A helical minibinder against an antitoxin Panacea domain

A tryptophan, set in a loop among several tyrosines, was the most distinctive residue of the site. The target was an antitoxin SocA-like Panacea domain-containing protein from Bacteroidota, and the binder was a 69-residue miniprotein that met it with its second, third and fourth helices. All structures here were modeled, and every effect on binding should be read as a prediction drawn from them.

Target sequence: MYNCFDIAKYFVELAQKENKGVDPMKLLKLTYIAQGYYLAFFNKSLFSNQIQAWKYGPVIPELYYVIKPFGYHNVNPVVLDLHAKNKLSEEDKKFLQALWNKYKNVSGISLSELTHEKNTPWDKVFKPNFNNINIDESIIKEYYKNKIAS

Starting binder, the first running best: GDLEIMKEITDFLEKETDKDKRFKMMQKLLELAEKSPEGKAYLKIYVKKQVLKSMSEKGDEEFFKSYYN

Co-folded model of the target and the binder:
């Protein structure tokens, strides 16, 4: 099992191969989406970190606090490398490459909107005036299984 | 040396609120950190300190709002 920094670092590396950057919003949401599709495709977690429902959609708090200092600027992968612990398998790299190809031209704002629409996992647990509500993996898995089936 | 410069940068970051100025200094900090194991160790300590500080502070809404302006 990876941690979220192993995944986020790889997305930044994929972007760099195309001379692109990834801002914190996009990185947060893309890493969340990767967990969702991985749960749906392989019936197991990609990473162990908790995912929470915040006002602007699902957040991985451990990743957020590390990349928050970049504001709306592109994340420098050095801070991710400090926390990354595991080498990705070649099969998991192919999975992440496919997701990057799907979302590379979608902004962080758009990913934020997509991940907190009505009937998303976020929507099922989010309560106004409450922060830090964990989003159960079973809810995430069910949603992304349905996205794959449609 | 480079550690002294890194300490000056982190002191600056503790006081500066302008996101563009902070970003430029963060980039310099990270560049210096990669030059040595001592720089990487200093950065690791600083990042842990910033995470703990951020967890105790408000401002998460302003972070997300900054994308809409």
């Amino acid at each position: 099992m990876y941690n979220c920094f192993d995944i986020a670092k790889y997305f930044v590396e994929l972007a760099q191969k195309e001379n692109k950057g990834v801002d914190p919003m996009k990185l947060l949401k893309l890493t969340y989406i990767a967990q969702g599709y991985y749960l749906a495709f392989f019936n197991k977690s990609l990473f162990s970190n908790q995912i929470q429902a915040w006002k602007y959609g699902p957040v991985i708090p451990e990743l957020y606090y590390v990349i928050k200092p970049f504001g709306y600027h592109n994340v420098n992968p050095v801070v991710l490398d400090l926390h990354a612990k595991n080498k990705l398998s070649e099969e998991d790299k192919k999975f992440l490459q496919a997701l990057w190809n799907k979302y590379k031209n979608v902004s962080g704002i758009s990913l934020s909107e997509l991940t907190h629409e009505k009937n998303t996992p976020w929507d099922k647990v989010f309560k106004p005036n409450f922060n830090n509500i964990n989003i159960d993996e079973s809810i995430i898995k069910e949603y992304y299984k349905n996205k794959i089936a449609s | 040396g480079d550690l002294e410069i890194m300490k000056e940068i982190t002191d600056f970051l503790e006081k500066e609120t302008d996101k563009d100025k902070r970003f430029k200094m963060m980039q310099k900090l990270l560049e210096l950190a990669e030059k040595s194991p001592e720089g990487k160790a200093y950065l690791k300590i600083y990042v842990k300190k910033q995470v703990l500080k951020s967890m105790s502070e408000k401002g998460d809404e302003e972070f997300f709002k900054s994308y809409y302006n």

1. Once L30H was introduced, the predicted interaction weakened. Leu30, in the binder's second helix, had rested against target Phe70, Asn76, Val78 and Val79. Histidine kept all but Val79, and the cost may have come from giving up that hydrophobic contact.

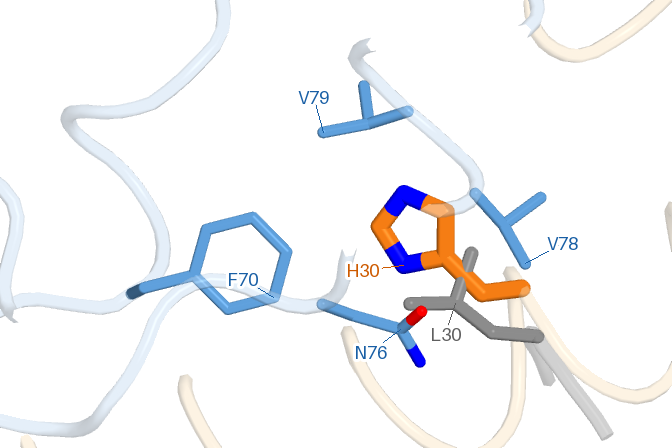
L30H beside target Phe70, Asn76, Val78 and Val79, with the old side chain gray, the new one orange and target residues blue. The close-ups each come from a single predicted structure, whose polar contacts are dashed; the text goes by what most predictions agree on, which may be fewer bonds.

2. With F64Y, modeled binding worsened. Phe64, in the binder's fourth helix, had nestled among target Met25, Leu28, Trp54, Tyr56 and Tyr64. Tyrosine retained only Met25 and Tyr56, suggesting that this largely nonpolar pocket had no comfortable place for a hydroxyl.

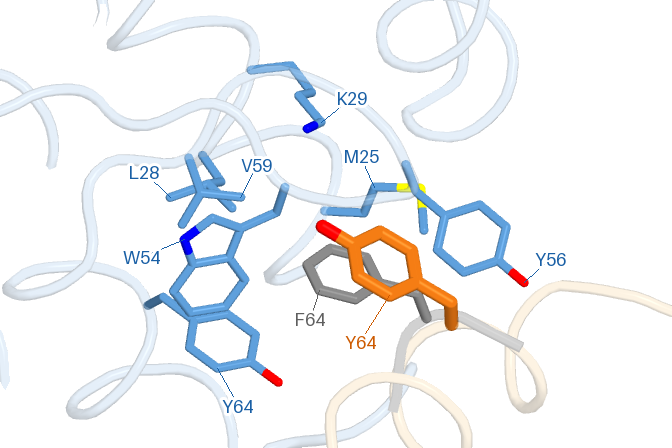
F64Y among target Met25, Leu28, Trp54, Tyr56 and Tyr64.

3. The complex bearing Y67H was likely looser than that of the running best. Binder Tyr67, one turn further along, had covered target Asp23, Met25, Tyr72 and Ile109 and hydrogen-bonded to the backbone of Met25 and Gly71. Histidine reached only Met25, its smaller, more polar ring apparently unable to span the surface.

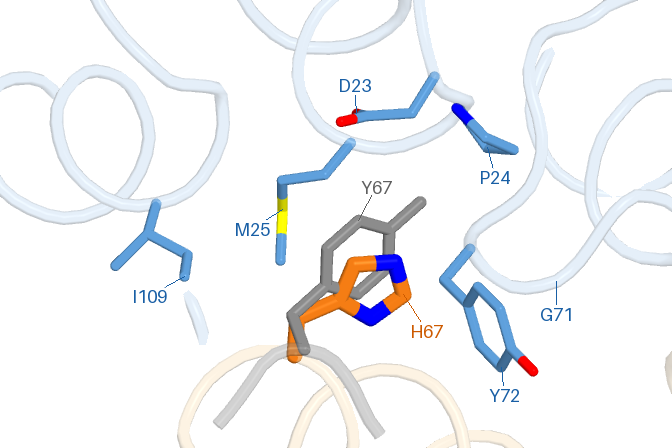
Y67H with target Asp23, Met25, Gly71, Tyr72 and Ile109.

4. Introduced into the fourth helix, K65H compromised the computed affinity. Lysine and histidine alike only grazed target Tyr56, while binder Phe64 and Tyr68 gained contacts with target Val59 and Ser112, respectively. The contacts did not explain the decline.

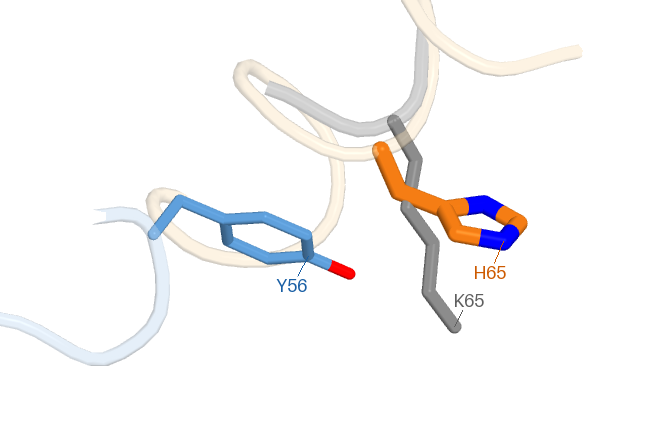
K65H near target Tyr56.

5. Once D20N was made, the modeled interaction weakened. Asp20, in the binder's second helix, had hydrogen-bonded to target Tyr72 and His73, whereas asparagine merely brushed His73. A neutral amide is a poorer acceptor than a carboxylate, which may explain why the mutant fell behind despite new packing elsewhere.

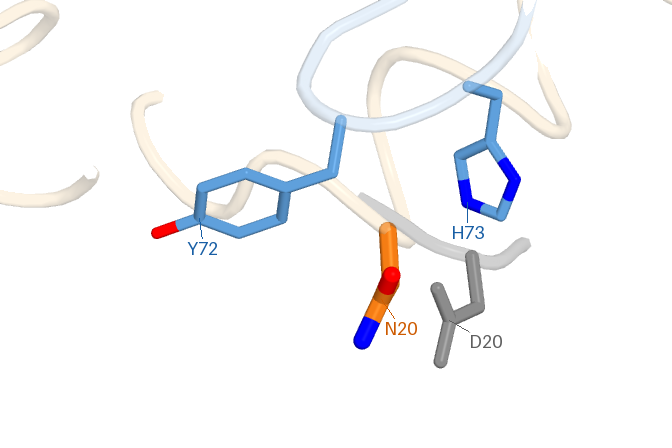
D20N beside target Tyr72 and His73.

6. With G59S, predicted binding held. Gly59, in the loop before the binder's fourth helix, had scarcely met target Lys68, and serine formed a hydrogen bond to it. Such a bond may do little more than replace one to water. The substitution was not retained.

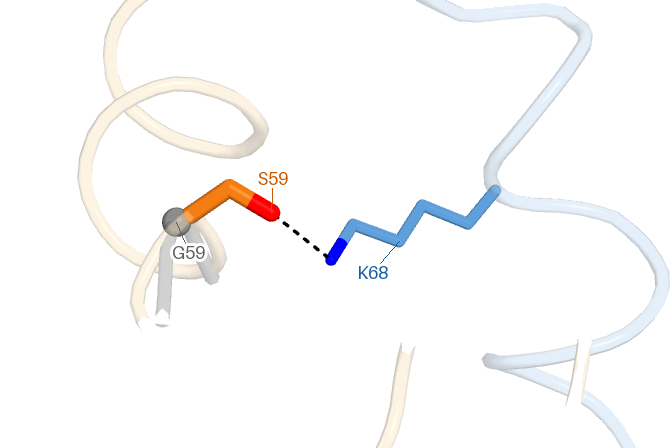
G59S beside target Lys68.

7. The complex bearing D20E/K44E/M55D/G59E was likely far looser than that of the running best. Originally, binder Asp20 had bonded to target Tyr72 and His73, Met55 had lain on target Tyr65, and Lys44 and Gly59 had skimmed target Leu82 and Lys68. The mutant could not be placed reliably on the target. Added negative charge was a possible cause, but no single substitution could be blamed.

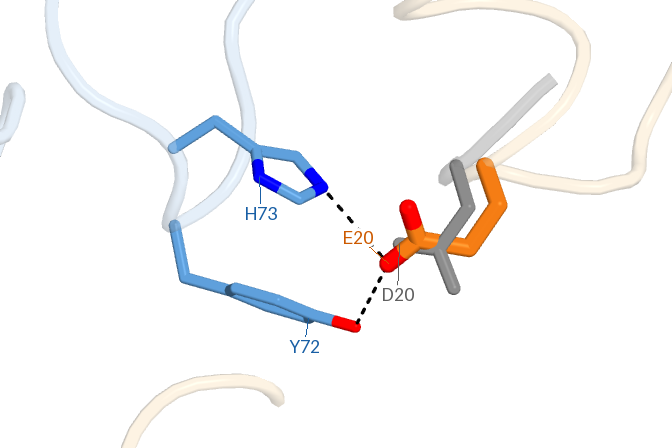
D20E, one substitution in this mutant, with target Tyr72 and His73.

8. Introduced into the second helix, K19E lowered the expected affinity. Binder Lys19 had lain against target Tyr72, but glutamate made only glancing contact with His73. Binder Phe23 also left target Phe70, and Leu30 left Val79. The shorter, acidic side chain probably offered too little nonpolar surface to the tyrosine ring.

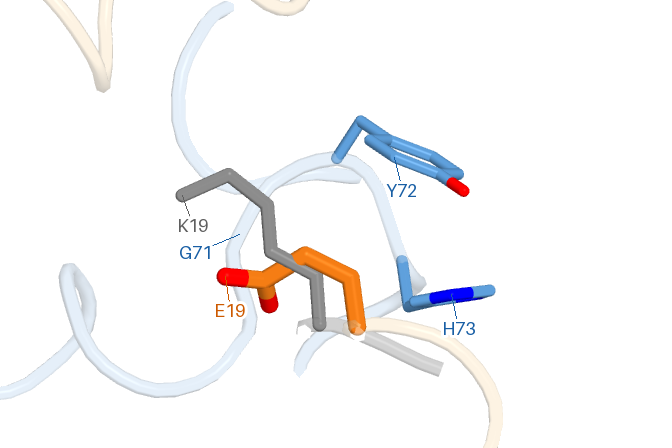
K19E near target Gly71, Tyr72 and His73.

9. Once F64Q was introduced, the predicted interaction weakened sharply. Binder Phe64 had filled the pocket around target Met25 and Trp54, and with glutamine no dependable binding arrangement emerged. Together with F64Y, this implied that the pocket favored a large, wholly nonpolar side chain.

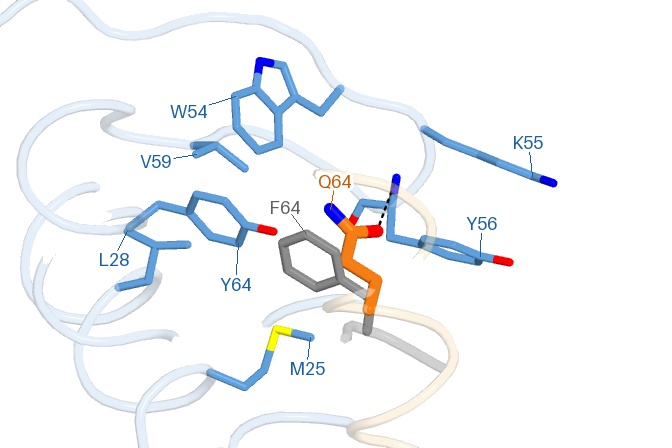
F64Q at target Met25, Leu28, Trp54, Tyr56 and Tyr64.

10. With Y67F, computed binding held. Phenylalanine gave up the hydrogen bonds from binder Tyr67 to the target backbone, but still covered target Asp23, Met25, Tyr72 and Ile109 and added Pro24. Set beside Y67H, this suggested that the six-membered ring mattered more than its hydroxyl. Tyrosine remained in the running best.

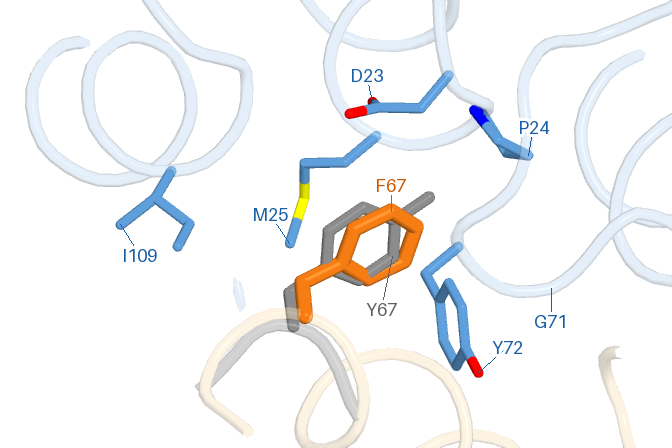
Y67F with target Asp23, Pro24, Met25, Gly71, Tyr72 and Ile109.

11. The complex bearing M55K was likely tighter than that of the running best. Met55, in the binder's third helix, had leaned on target Tyr65, whereas lysine lay at the fringe of target Glu62. Binder Lys19, Lys44 and Val47 gained packing on target Gly71, Leu82 and Val66, respectively, while binder Leu30 lost target Val79, and hydrogen bonds to target His73 and Asn76 lapsed. Attraction to Glu62 or the resettled interface may have helped, although no salt bridge to that glutamate appeared. This mutant became the running best.

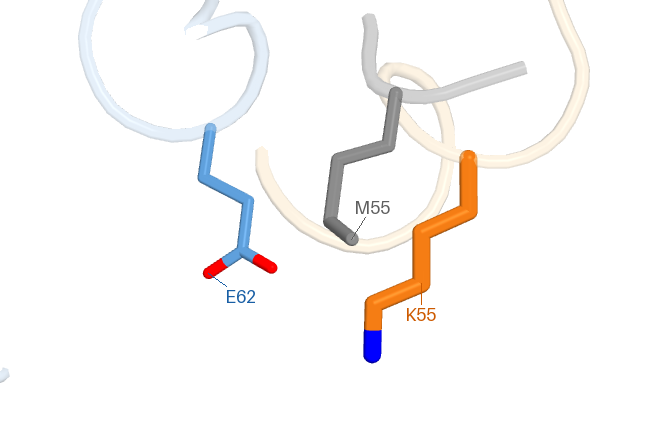
M55K near target Glu62, with the old binder laid onto the new pose.

12. Introduced together, K19I/F23Y/K40L/K58E improved the predicted affinity. In the binder's second helix, Ile19 kept the lysine's contacts with target Gly71 and Tyr72, and Tyr23 kept the phenylalanine's with Phe70 and His73. In the third, Leu40 just reached target Leu82, where lysine had made no lasting contact. In the following loop, Glu58 preserved a backbone hydrogen bond to target Tyr65 and added packing and a hydrogen bond at target Asn131. The gain could not be assigned to any one substitution, and all four were carried forward.

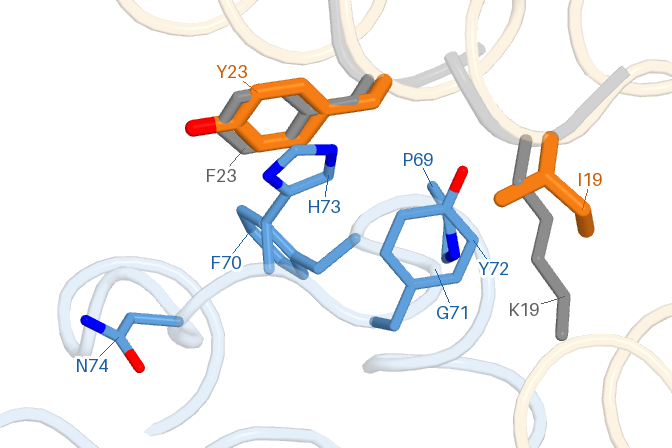
F23Y and K19I against target Phe70, Gly71, Tyr72 and His73.

13. Once R22P was introduced, the modeled interaction persisted essentially unaltered. Arg22, in the binder's second helix, had stood near the like charge of target Lys68, and proline instead touched target Pro69. Any relief from repulsion may have been offset by contacts lost elsewhere, and the substitution was set aside.

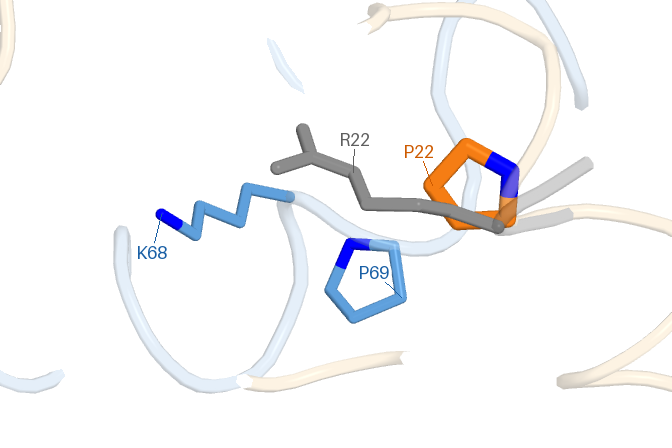
R22P near target Lys68 and Pro69.

14. With E58Q, expected binding held. Glutamine lost the hydrogen bond that binder Glu58 had made to target Asn131, but kept the packing there and the backbone bond to target Tyr65. Neither the charge nor the lost bond therefore seemed essential. The running best kept glutamate.

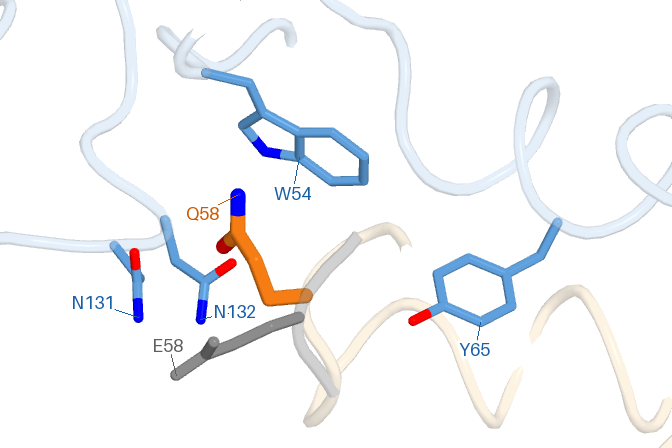
E58Q with target Tyr65 and Asn131.

15. The complex bearing Y23Q was likely much looser than that of the running best. Binder Tyr23 had lain against target Phe70 and His73, and glutamine retained only His73. Since phenylalanine had also reached both, an aromatic ring against Phe70 was probably the feature that mattered.

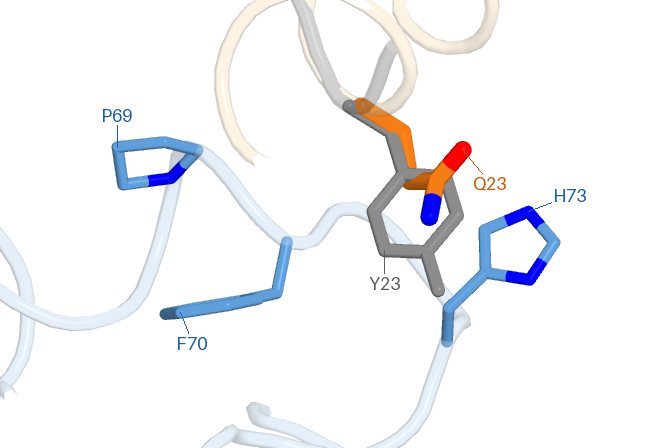
Y23Q beside target Phe70 and His73.

16. Introduced into the second helix, R22L conserved the computed affinity. Like proline, leucine removed the binder's positive charge near target Lys68 and settled on target Pro69. Two such results suggested that the repulsion had cost little, and Arg22 stayed.

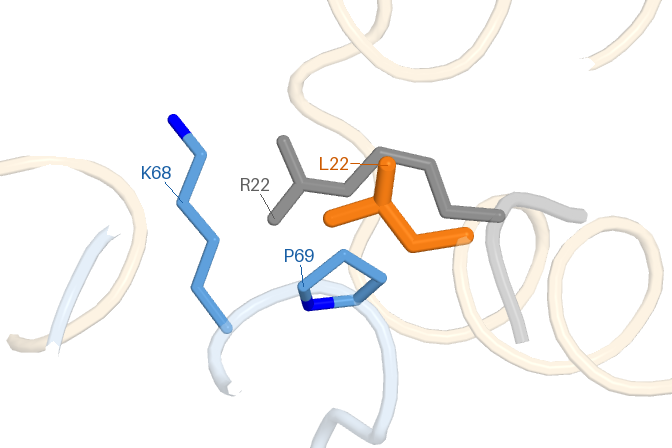
R22L near target Lys68 and Pro69.

17. Once Q50F was made, the predicted interaction weakened. Gln50, in the binder's third helix, had fitted against target Tyr65 and Val66, but phenylalanine met Pro69 instead. Binder Lys44 and Val47 also lost their hold on target Leu82 and Val79, so the rigid ring may have disturbed the seating of the helix.

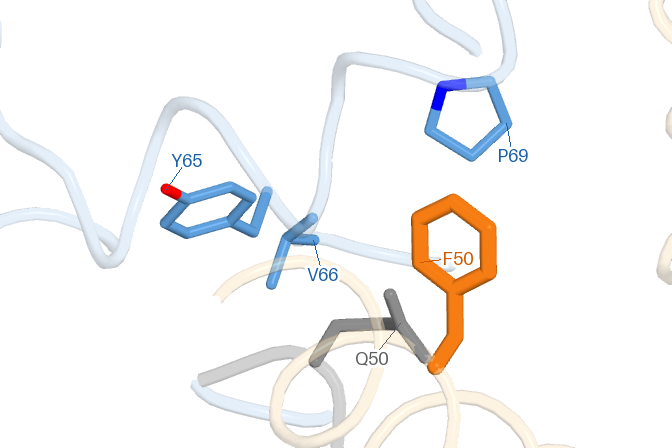
Q50F with target Tyr65, Val66 and Pro69.

18. With K44A, modeled binding held. Alanine touched target Leu82 just as Lys44 had from the binder's third helix, implying that the long chain and its charge added little. The substitution was not adopted.

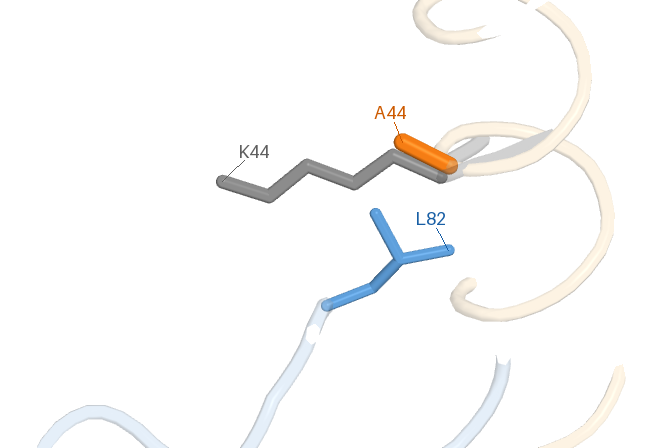
K44A beside target Leu82.

19. The complex bearing L30H, now on the altered background, was likely tighter than that of the running best. Histidine matched the contacts of binder Leu30 with target Phe70, Asn76 and Val78. Binder Glu34 and Leu43 gained packing on target Val78 and Asp20 regained its bond to target His73, although binder Val47 lost target Val66 and Val79. Unlike in the first mutant, Leu30 had no Val79 contact left to forfeit, which may explain the reversal. The substitution was kept.

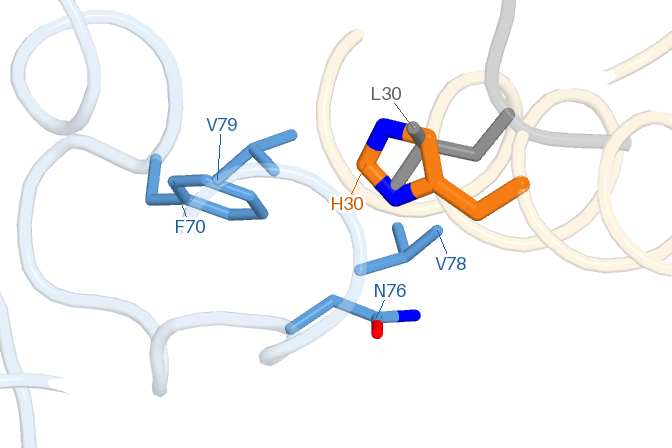
L30H with target Phe70, Asn76, Val78 and Val79.

The best design overall carried K19I/F23Y/L30H/K40L/M55K/K58E. Its interface was modeled with confidence, and it was predicted to bind far better than the starting design.

Final binder: GDLEIMKEITDFLEKETDIDKRYKMMQKLHELAEKSPEGLAYLKIYVKKQVLKSKSEEGDEEFFKSYYN

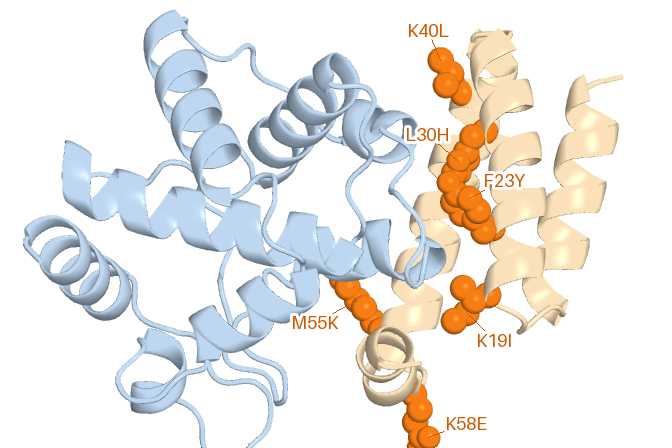
The whole final complex, with the target pale blue, the binder pale orange and side chains that differ from the start as orange spheres.

The predictions favored an interface carried by aromatic rings: phenylalanine at binder position 64, between target Met25 and Trp54; tyrosine or phenylalanine at 67, over target Met25, Tyr72 and Ile109; and an aromatic at 23, against target Phe70. Binder Phe63 and Asp60 also met target Tyr64 and Lys68 in both the starting and final designs, but were never varied. Around these, the models preferred aspartate to asparagine at binder position 20, a side chain with nonpolar surface at 19, and lysine to methionine at 55. Histidine suited position 30 only on the later background, while positions 22, 44, 58 and 59 tolerated the single substitutions tried.

The predictions disfavored a hydroxyl or amide at binder position 64, glutamine at 23, histidine at 65 or 67, glutamate at 19, phenylalanine at 50, and the one cluster of acidic substitutions tried. On the whole, they rewarded keeping the target's aromatic and nonpolar patches covered more than adding an isolated hydrogen bond.